# Fitting a helical minibinder to the Fic protein

How can one small protein cover greasy side chains while satisfying the charged and polar groups beside them? That is the problem posed by this site on the cell filamentation protein Fic from Eubacteriales, where hydrophobic residues on helices lie among acidic and basic ones. Burying nonpolar surface generally helps binding, but stripping water from a polar group is costly unless it finds a new partner.

The target, possibly one domain of the protein: MNIIMYTTEEGITKIEVTFDHDTVWLSIDQMAELFQRDKSVIGKHVRNIFKEGELVKEEVWAKFAYTASGGKVYQVDFYNLDVIISVDYRVKSLRGTQFRIWATSILKEYMKKGF

The 87-residue starting binder: GPLAAAEDLLRNVYLPEILAAKSEEERSAIFSRALDALIAALLAAAEAAANAEDDDERRRRERREVIRLFRLYRQLRRLVRRLRRQQ

This is the structural model for those sequences.
Amino acid sequence: MNIIMYTTEEGITKIEVTFDHDTVWLSIDQMAELFQRDKSVIGKHVRNIFKEGELVKEEVWAKFAYTASGGKVYQVDFYNLDVIISVDYRVKSLRGTQFRIWATSILKEYMKKGF
Amino acid sequence: GPLAAAEDLLRNVYLPEILAAKSEEERSAIFSRALDALIAALLAAAEAAANAEDDDERRRRERREVIRLFRLYRQLRRLVRRLRRQQ
């Protein structure tokens, strides 16, 4: 897992991200932090993505091991960049514009690591 | 718009150039230009969205375009990495 830092209106924010299979993965909790929304709101948008058939769950979802601060390891649902982009557009926030700038920074990171 | 133009460039210009390139240095240079074009398009689209009326249909269209563009970027990245291993 990697940690990516980015600047918000409230200061520097640190979000743990996973880079795997040439994409970024975030959990519901991490998307809630990124978009500054309740987990229930993010969860609803994710359910609607699959209910509406926008994305195929098996292509954009995975379980990864996540180590909590107490040392316990949990199996947690993660969603790839496609889901993150869709949620960004659905939440309609000013932070959605910041996500697109954040995604640009991630592409620069991937360019360096991919070469 | 800028997202559609970037998708066209990646599919119809940069992908063929990567496939035709004869060296890893040439492929890396082409991929770098492709990434710059993608980044420029994302920033241009974000600026246009900031100035536009809030419109569900525009948001749905942009959502699809951005997802397709990132999928194409991942495909190009995977291709370049595969060709690097063959050398």

The binder meets the target with its second and third helices. All structures and effects on binding here are a prediction model's presumably reasonable guesses, not measurements. Each design alters the best binder so far, called the incumbent, and is compared with it. Residues belong to the binder unless marked as the target's.

## Design 1

Problem: What happens to binding with glutamate in place of both Asn12 and Ser28?

Solution: Predicted binding stays put, and the starting binder remains the incumbent. Position 12, on the first helix, has no steady target contact either way. On the second helix, position 28 and nearby Phe31 lose their packing against target Phe115. Other contacts come and go, with little apparent net cost.

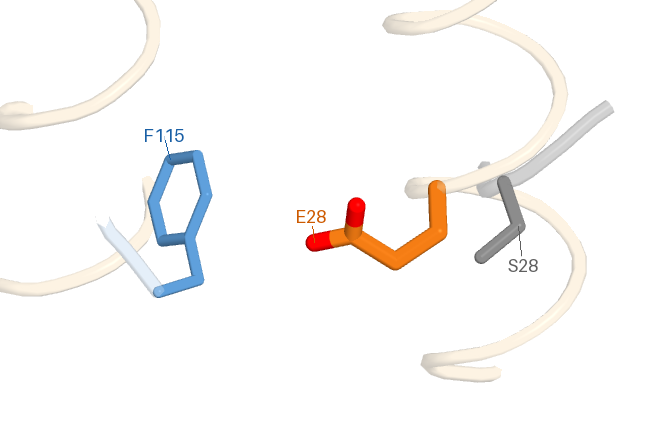
Glutamate (orange) in place of Ser28 (gray), with target Phe115 (blue). Only one of the repeated predictions is pictured each time, with dashes for its possible hydrogen bonds; the text counts only contacts that most of the models share.

## Design 2

Problem: Does tryptophan in place of Arg63, with methionine in place of Arg74, improve or worsen binding?

Solution: It greatly worsens predicted binding. In the incumbent, these third-helix arginines form salt bridges with target Glu54 and Asp82, respectively. The variant cannot be placed reliably on the target, plausibly because neither replacement offers those acids a positive charge.

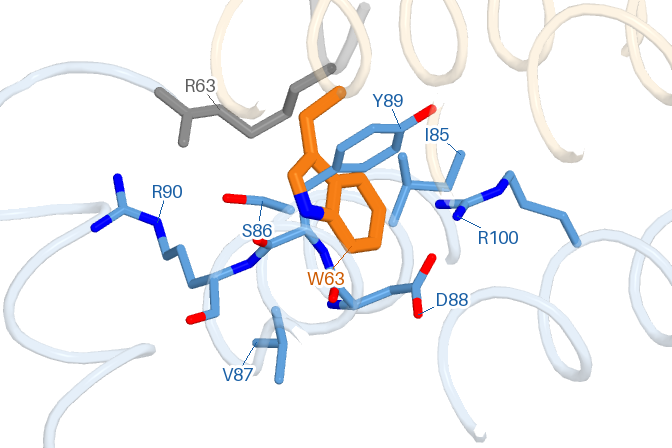
Tryptophan in place of Arg63, overlaid on the earlier pose near target Ser86, Tyr89 and Arg90.

## Design 3

Problem: Would valine in place of Ser28, with glutamine in place of both Leu42 and Tyr73, make binding any different?

Solution: Yes, it is predicted to be much weaker, with no dependable bound structure. In the incumbent, Ser28 rests against target Phe115, while Leu42 and Tyr73 only graze target Thr104 and Met111. Such light contacts do not explain so large a loss.

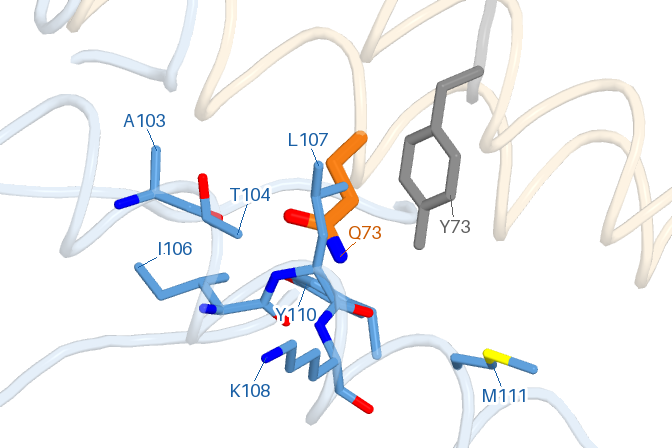
Glutamine in place of Tyr73, overlaid on the earlier pose near target Thr104, Leu107 and Met111.

## Design 4

Problem: Is asparagine in place of Arg63, with lysine in place of Arg81, favourable or unfavourable for binding?

Solution: Unfavourable, as modelled. Lys81 preserves the salt bridge to target Asp22, although Arg78 loses its own. Asn63 hydrogen-bonds to target Glu54 and Ser86 but cannot reproduce arginine's charge pairing with that glutamate. Neutral hydrogen bonds may be an incomplete substitute here.

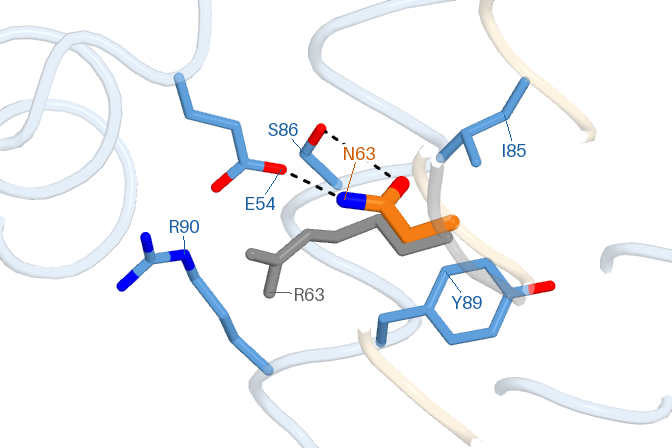
Asparagine in place of Arg63, with target Glu54, Ser86 and Tyr89.

## Design 5

Problem: Would a variant with valine in place of Arg78, glutamate in place of Arg81 and glycine in place of Arg84 beat the incumbent?

Solution: Probably not; it is predicted to fall far short, and its placement is uncertain. Arg78 and Arg81 pair with target Asp22, and Arg84 leans on target Phe115. Glutamate could repel that aspartate, while glycine could loosen the end of the third helix.

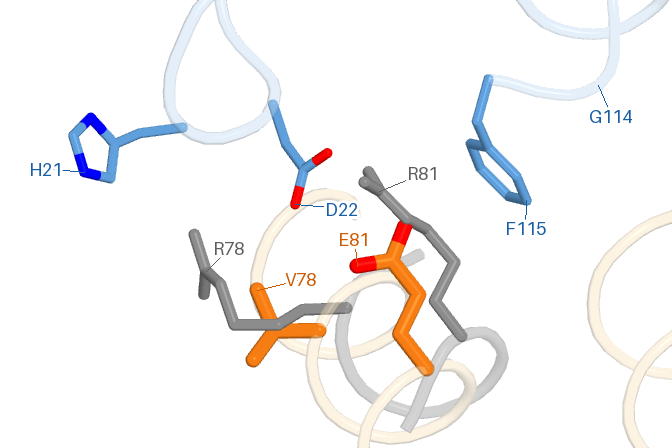
Glutamate in place of Arg81 and valine in place of Arg78, with target Asp22 and Phe115.

## Design 6

Problem: What happens to binding with glutamate in place of Phe31 and glutamine in place of Arg77?

Solution: Computed binding decreases sharply, and no convincing complex emerges. The changes remove an aromatic ring that meets target Phe115 and a charge that pairs with target Asp22. Either loss could matter, as could putting a carboxylate against nonpolar surface.

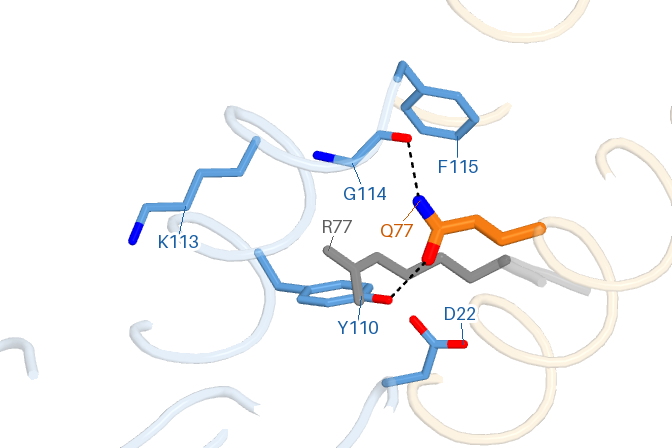
Glutamine in place of Arg77, with target Asp22, Tyr110 and Phe115.

## Design 7

Problem: Do methionine in place of Leu15, valine in place of Ser28 and glutamine in place of Tyr73 improve or worsen binding?

Solution: They severely worsen predicted binding, leaving the bound arrangement unresolved. Leu15, on the first helix, has no lasting target contact. The other changes recur from Design 3, which casts suspicion on that pair without separating their effects.

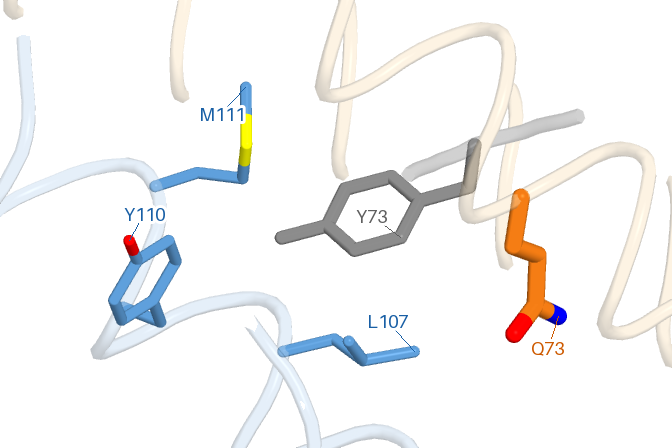
Glutamine in place of Tyr73, with target Leu107, Tyr110 and Met111.

## Design 8

Problem: Would serine in place of Leu35, isoleucine in place of Leu38 and glutamine in place of Tyr73 make binding any different?

Solution: Yes, it is predicted to be much stronger, and all three changes pass into the new incumbent. Position 35 switches from target Met111 to target Lys108. Ile38 reaches target Thr104, where leucine had no steady contact. Gln73 hydrogen-bonds to that threonine's backbone and lies against target Leu107.

Together they appear to seat the binder better along this target helix. Gln73 also occurs in Designs 3 and 7, so the accompanying changes evidently matter.

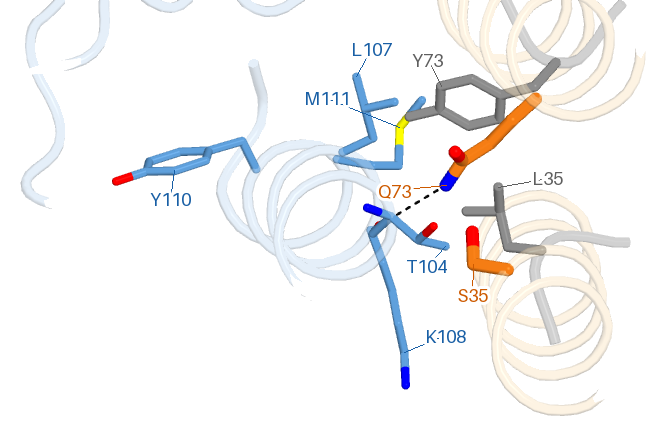
Glutamine in place of Tyr73 and serine in place of Leu35, with target Thr104, Leu107 and Lys108.

## Design 9

Problem: Are histidine in place of Phe31, asparagine in place of Ile38 and valine in place of Glu62 favourable or unfavourable together?

Solution: Strongly unfavourable in the prediction, which yields no trustworthy placement. Phe31 and Ile38 cover target Met111 and Thr104, a job that more polar side chains probably do poorly. Valine also cannot make Glu62's hydrogen bond to target Tyr89.

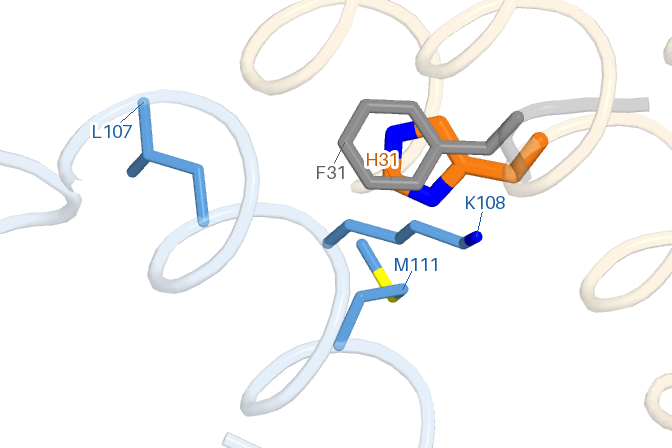
Histidine in place of Phe31, overlaid on the earlier pose near target Leu107, Lys108 and Met111.

## Design 10

Problem: If built, would a variant with methionine in place of Arg74 and tryptophan in place of Arg78 beat the incumbent?

Solution: Probably not; expected binding is far weaker, with no clear docking position. The arginines form salt bridges with target Asp82 and Asp22, respectively. As in Design 2, hydrophobic bulk seems a poor exchange for positive charge opposite acids.

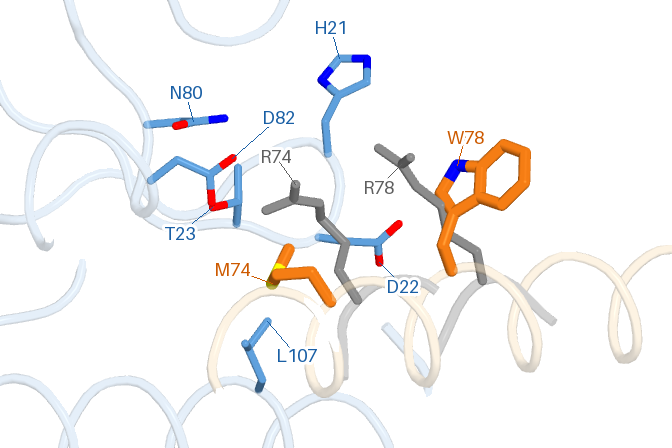
Methionine in place of Arg74 and tryptophan in place of Arg78, overlaid on the earlier pose near target Asp22 and Asp82.

## Design 11

Problem: What happens to binding with valine in place of Arg59 and tyrosine in place of both Ile67 and Arg84?

Solution: Predicted binding drops steeply, and the complex is poorly defined. Arg59 touches the like-charged target Lys92, and Arg84 only brushes the target. Ile67 fits against target Asp82 and Ile85, where tyrosine might crowd the interface, though its effect is not isolated.

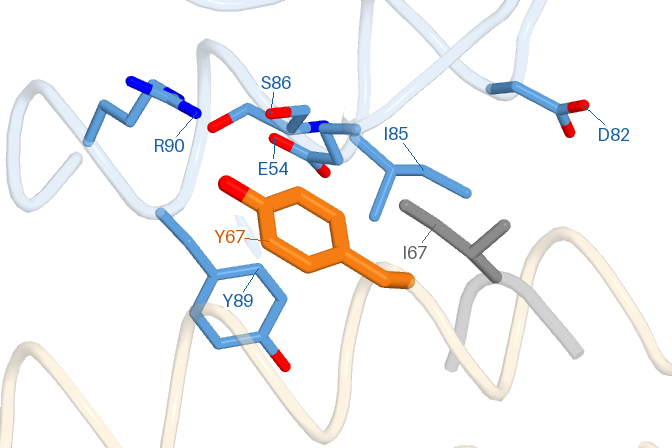
Tyrosine in place of Ile67, overlaid on the earlier pose near target Asp82 and Ile85.

## Design 12

Problem: Do glutamine in place of Arg63, leucine in place of Val66 and alanine in place of Val80 improve or worsen binding?

Solution: They greatly worsen modelled binding. Gln63 hydrogen-bonds to target Glu54 and Ser86, but the salt bridge is gone, echoing Design 4. Leu66 additionally reaches target Phe99, and position 80 trades target Met111 for target Phe115. The binder shifts, and Ser35 and Asp36 let go of target Lys108, so the cost may extend beyond the changed positions.

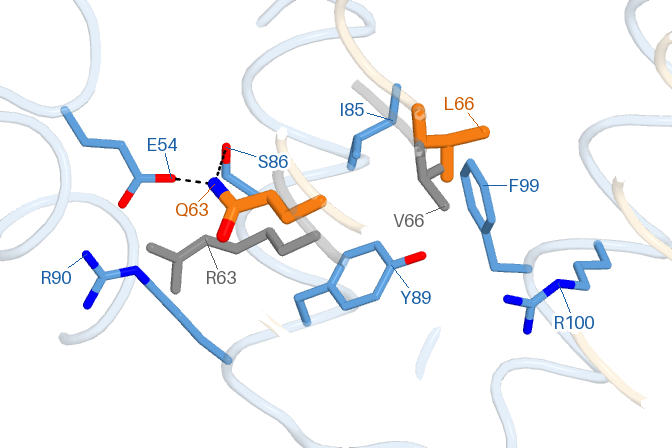
Glutamine in place of Arg63 and leucine in place of Val66, with target Glu54, Tyr89 and Phe99.

## Design 13

Problem: Would glutamine in place of Leu42, with isoleucine in place of Val80, make binding any different?

Solution: Yes, it is predicted to be stronger, and this becomes the incumbent. On the second helix, Gln42 keeps leucine's packing against target Arg100 and Ile101 while adding hydrogen bonds to target Arg100 and Thr104. Ile80 meets target Met111 as valine does, with a little more nonpolar surface. The hydrogen bonds are a plausible explanation, but either change could contribute.

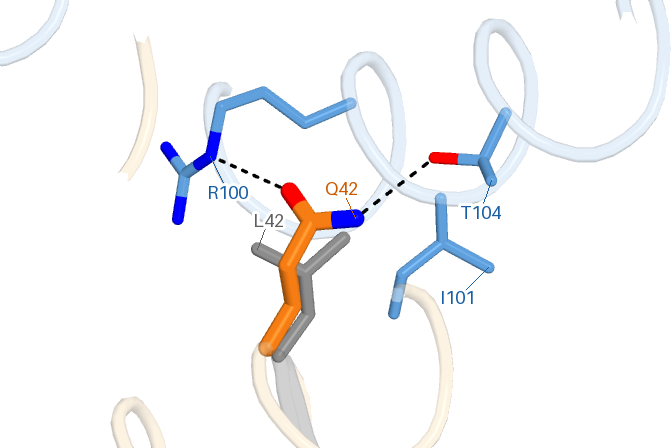
Glutamine in place of Leu42, with target Arg100, Ile101 and Thr104.

## Design 14

Problem: Are arginine in place of Val13, leucine in place of Gln42 and valine in place of Ile80 favourable or unfavourable together?

Solution: Highly unfavourable, as computed, with no reliable bound structure. Two changes undo Design 13, leaving Arg13 as the only difference from Design 8, which docks convincingly. Val13 has no steady target contact, so arginine may act indirectly, perhaps by disturbing the binder's fold.

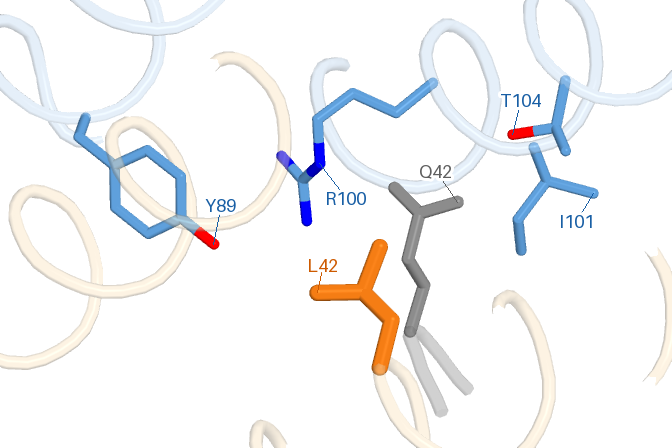
Leucine in place of Gln42, overlaid on the earlier pose near target Arg100, Ile101 and Thr104.

## Design 15

Problem: Would a variant with tryptophan in place of Val66 and alanine in place of Gln73 beat the incumbent?

Solution: Probably not; they are predicted to be about even, so the incumbent stays. Trp66 retains contact with target Ile85 and Tyr89, hydrogen-bonds to that tyrosine and reaches target Arg100. Ala73 gives up the hydrogen bond to target Thr104 and the packing against target Leu107. Gains and losses may cancel.

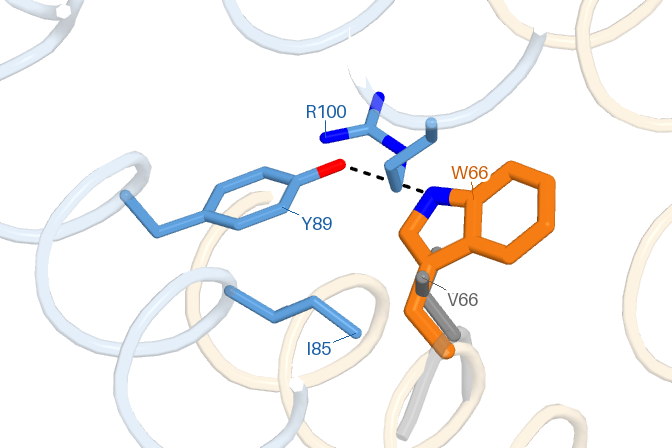
Tryptophan in place of Val66, with target Ile85, Tyr89 and Arg100.

## Design 16

Problem: What happens to binding with tryptophan in place of Ser32 and leucine in place of Arg71?

Solution: Predicted binding decreases greatly, and the binder's position becomes uncertain. Leucine cannot maintain Arg71's salt bridge to target Asp82. Ser32 only skims target Lys108, and a bulky indole there might be hard to accommodate.

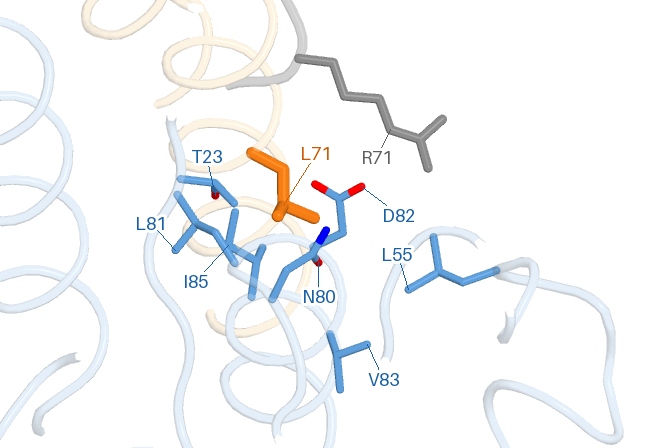
Leucine in place of Arg71, overlaid on the earlier pose near target Asp82.

## Design 17

Problem: Do methionine in place of Glu62, aspartate in place of Phe70 and glutamine in place of Arg84 improve or worsen binding?

Solution: They make computed binding far worse. Phe70, midway along the third helix, nestles among target Leu81, Ile85, Arg100, Ala103, Thr104 and Leu107. Aspartate reaches only the first two and brings negative charge near target Asp82, making it the likeliest cause. However, position 62 also loosens against target Tyr89, and position 84 loses its faint contacts.

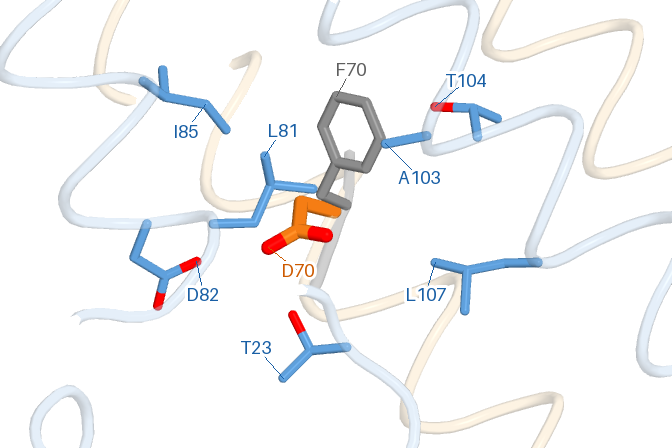
Aspartate in place of Phe70, with target Leu81, Asp82, Ile85 and Leu107.

## Design 18

Problem: Would leucine in place of Gln42, with glutamate in place of Arg81, make binding any different?

Solution: Yes, it is expected to be much weaker. Leu42 still touches target Arg100 but loses glutamine's hydrogen bonds. Glu81 keeps neither the salt bridge to target Asp22 nor the contact with target Phe115. As in Design 5, an acid seems ill suited to this position.

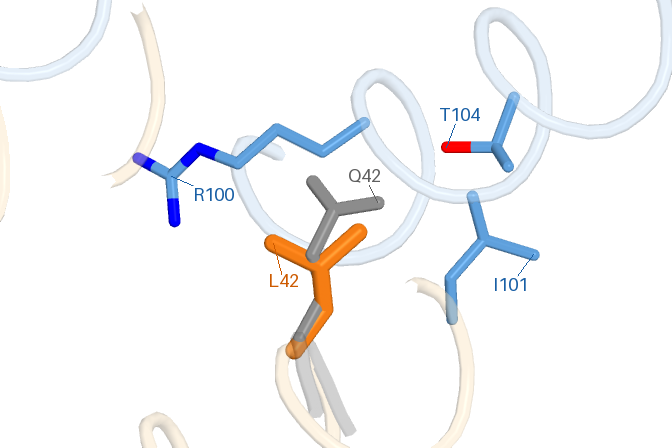
Leucine in place of Gln42, with target Arg100, Ile101 and Thr104.

## Design 19

Problem: Are leucine in place of Gln42, alanine in place of Arg63 and asparagine in place of Gln73 favourable or unfavourable together?

Solution: Very unfavourable, by prediction. Each change removes polar contacts: position 42 loses its hydrogen bonds, position 63 its salt bridge to target Glu54, and position 73 its bond to the backbone of target Thr104. Asparagine, one methylene shorter than glutamine, may lack the reach.

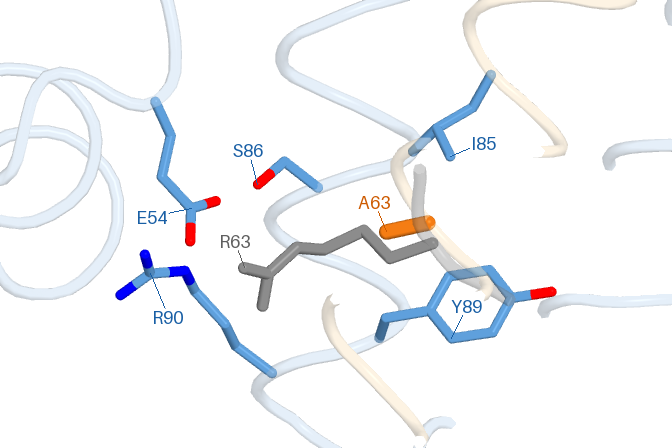
Alanine in place of Arg63, with target Glu54, Ser86 and Tyr89.

## What this target wants from a binder

The best overall is Design 13, predicted to bind far better than the start. It carries Ser35, Ile38 and Gln73 from Design 8, plus Gln42 and Ile80.

Its sequence: GPLAAAEDLLRNVYLPEILAAKSEEERSAIFSRASDAIIAAQLAAAEAAANAEDDDERRRRERREVIRLFRLQRQLRRLIRRLRRQQ

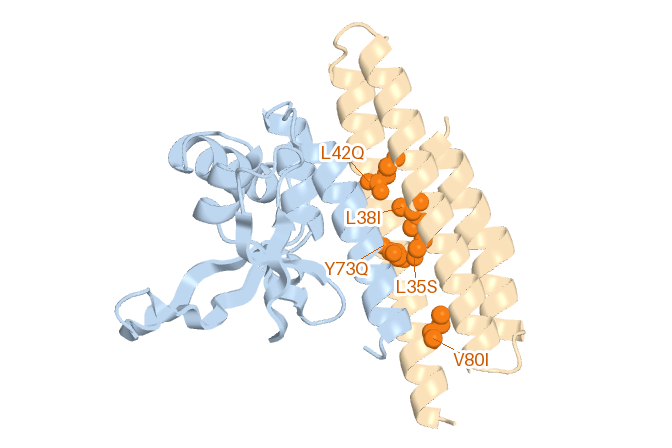
The final complex, with the target pale blue, the binder pale orange and side chains that differ from the start as orange spheres.

The predictions favour a hydrophobic centre: Phe70 between target helices, Val66 and Ile67 against target Ile85, Ile38 against target Thr104, and Phe31 and Ile80 against target Met111. Beside it, they favour side chains that both pack and hydrogen-bond, as Gln42 and Gln73 do around target Thor104, although Ala73 is tolerated alongside Trp66.

They also favour positive charge along the third helix: Arg63 for target Glu54, Arg71 and Arg74 for target Asp82, and Arg77, Arg78 and Arg81 for target Asp22. Because the changes come in groups, these individual roles remain inferences. On that evidence, the predictions favour designs that avoid neutralizing or reversing these charges, introducing polar groups at positions 31, 38 and 70, or crowding position 67.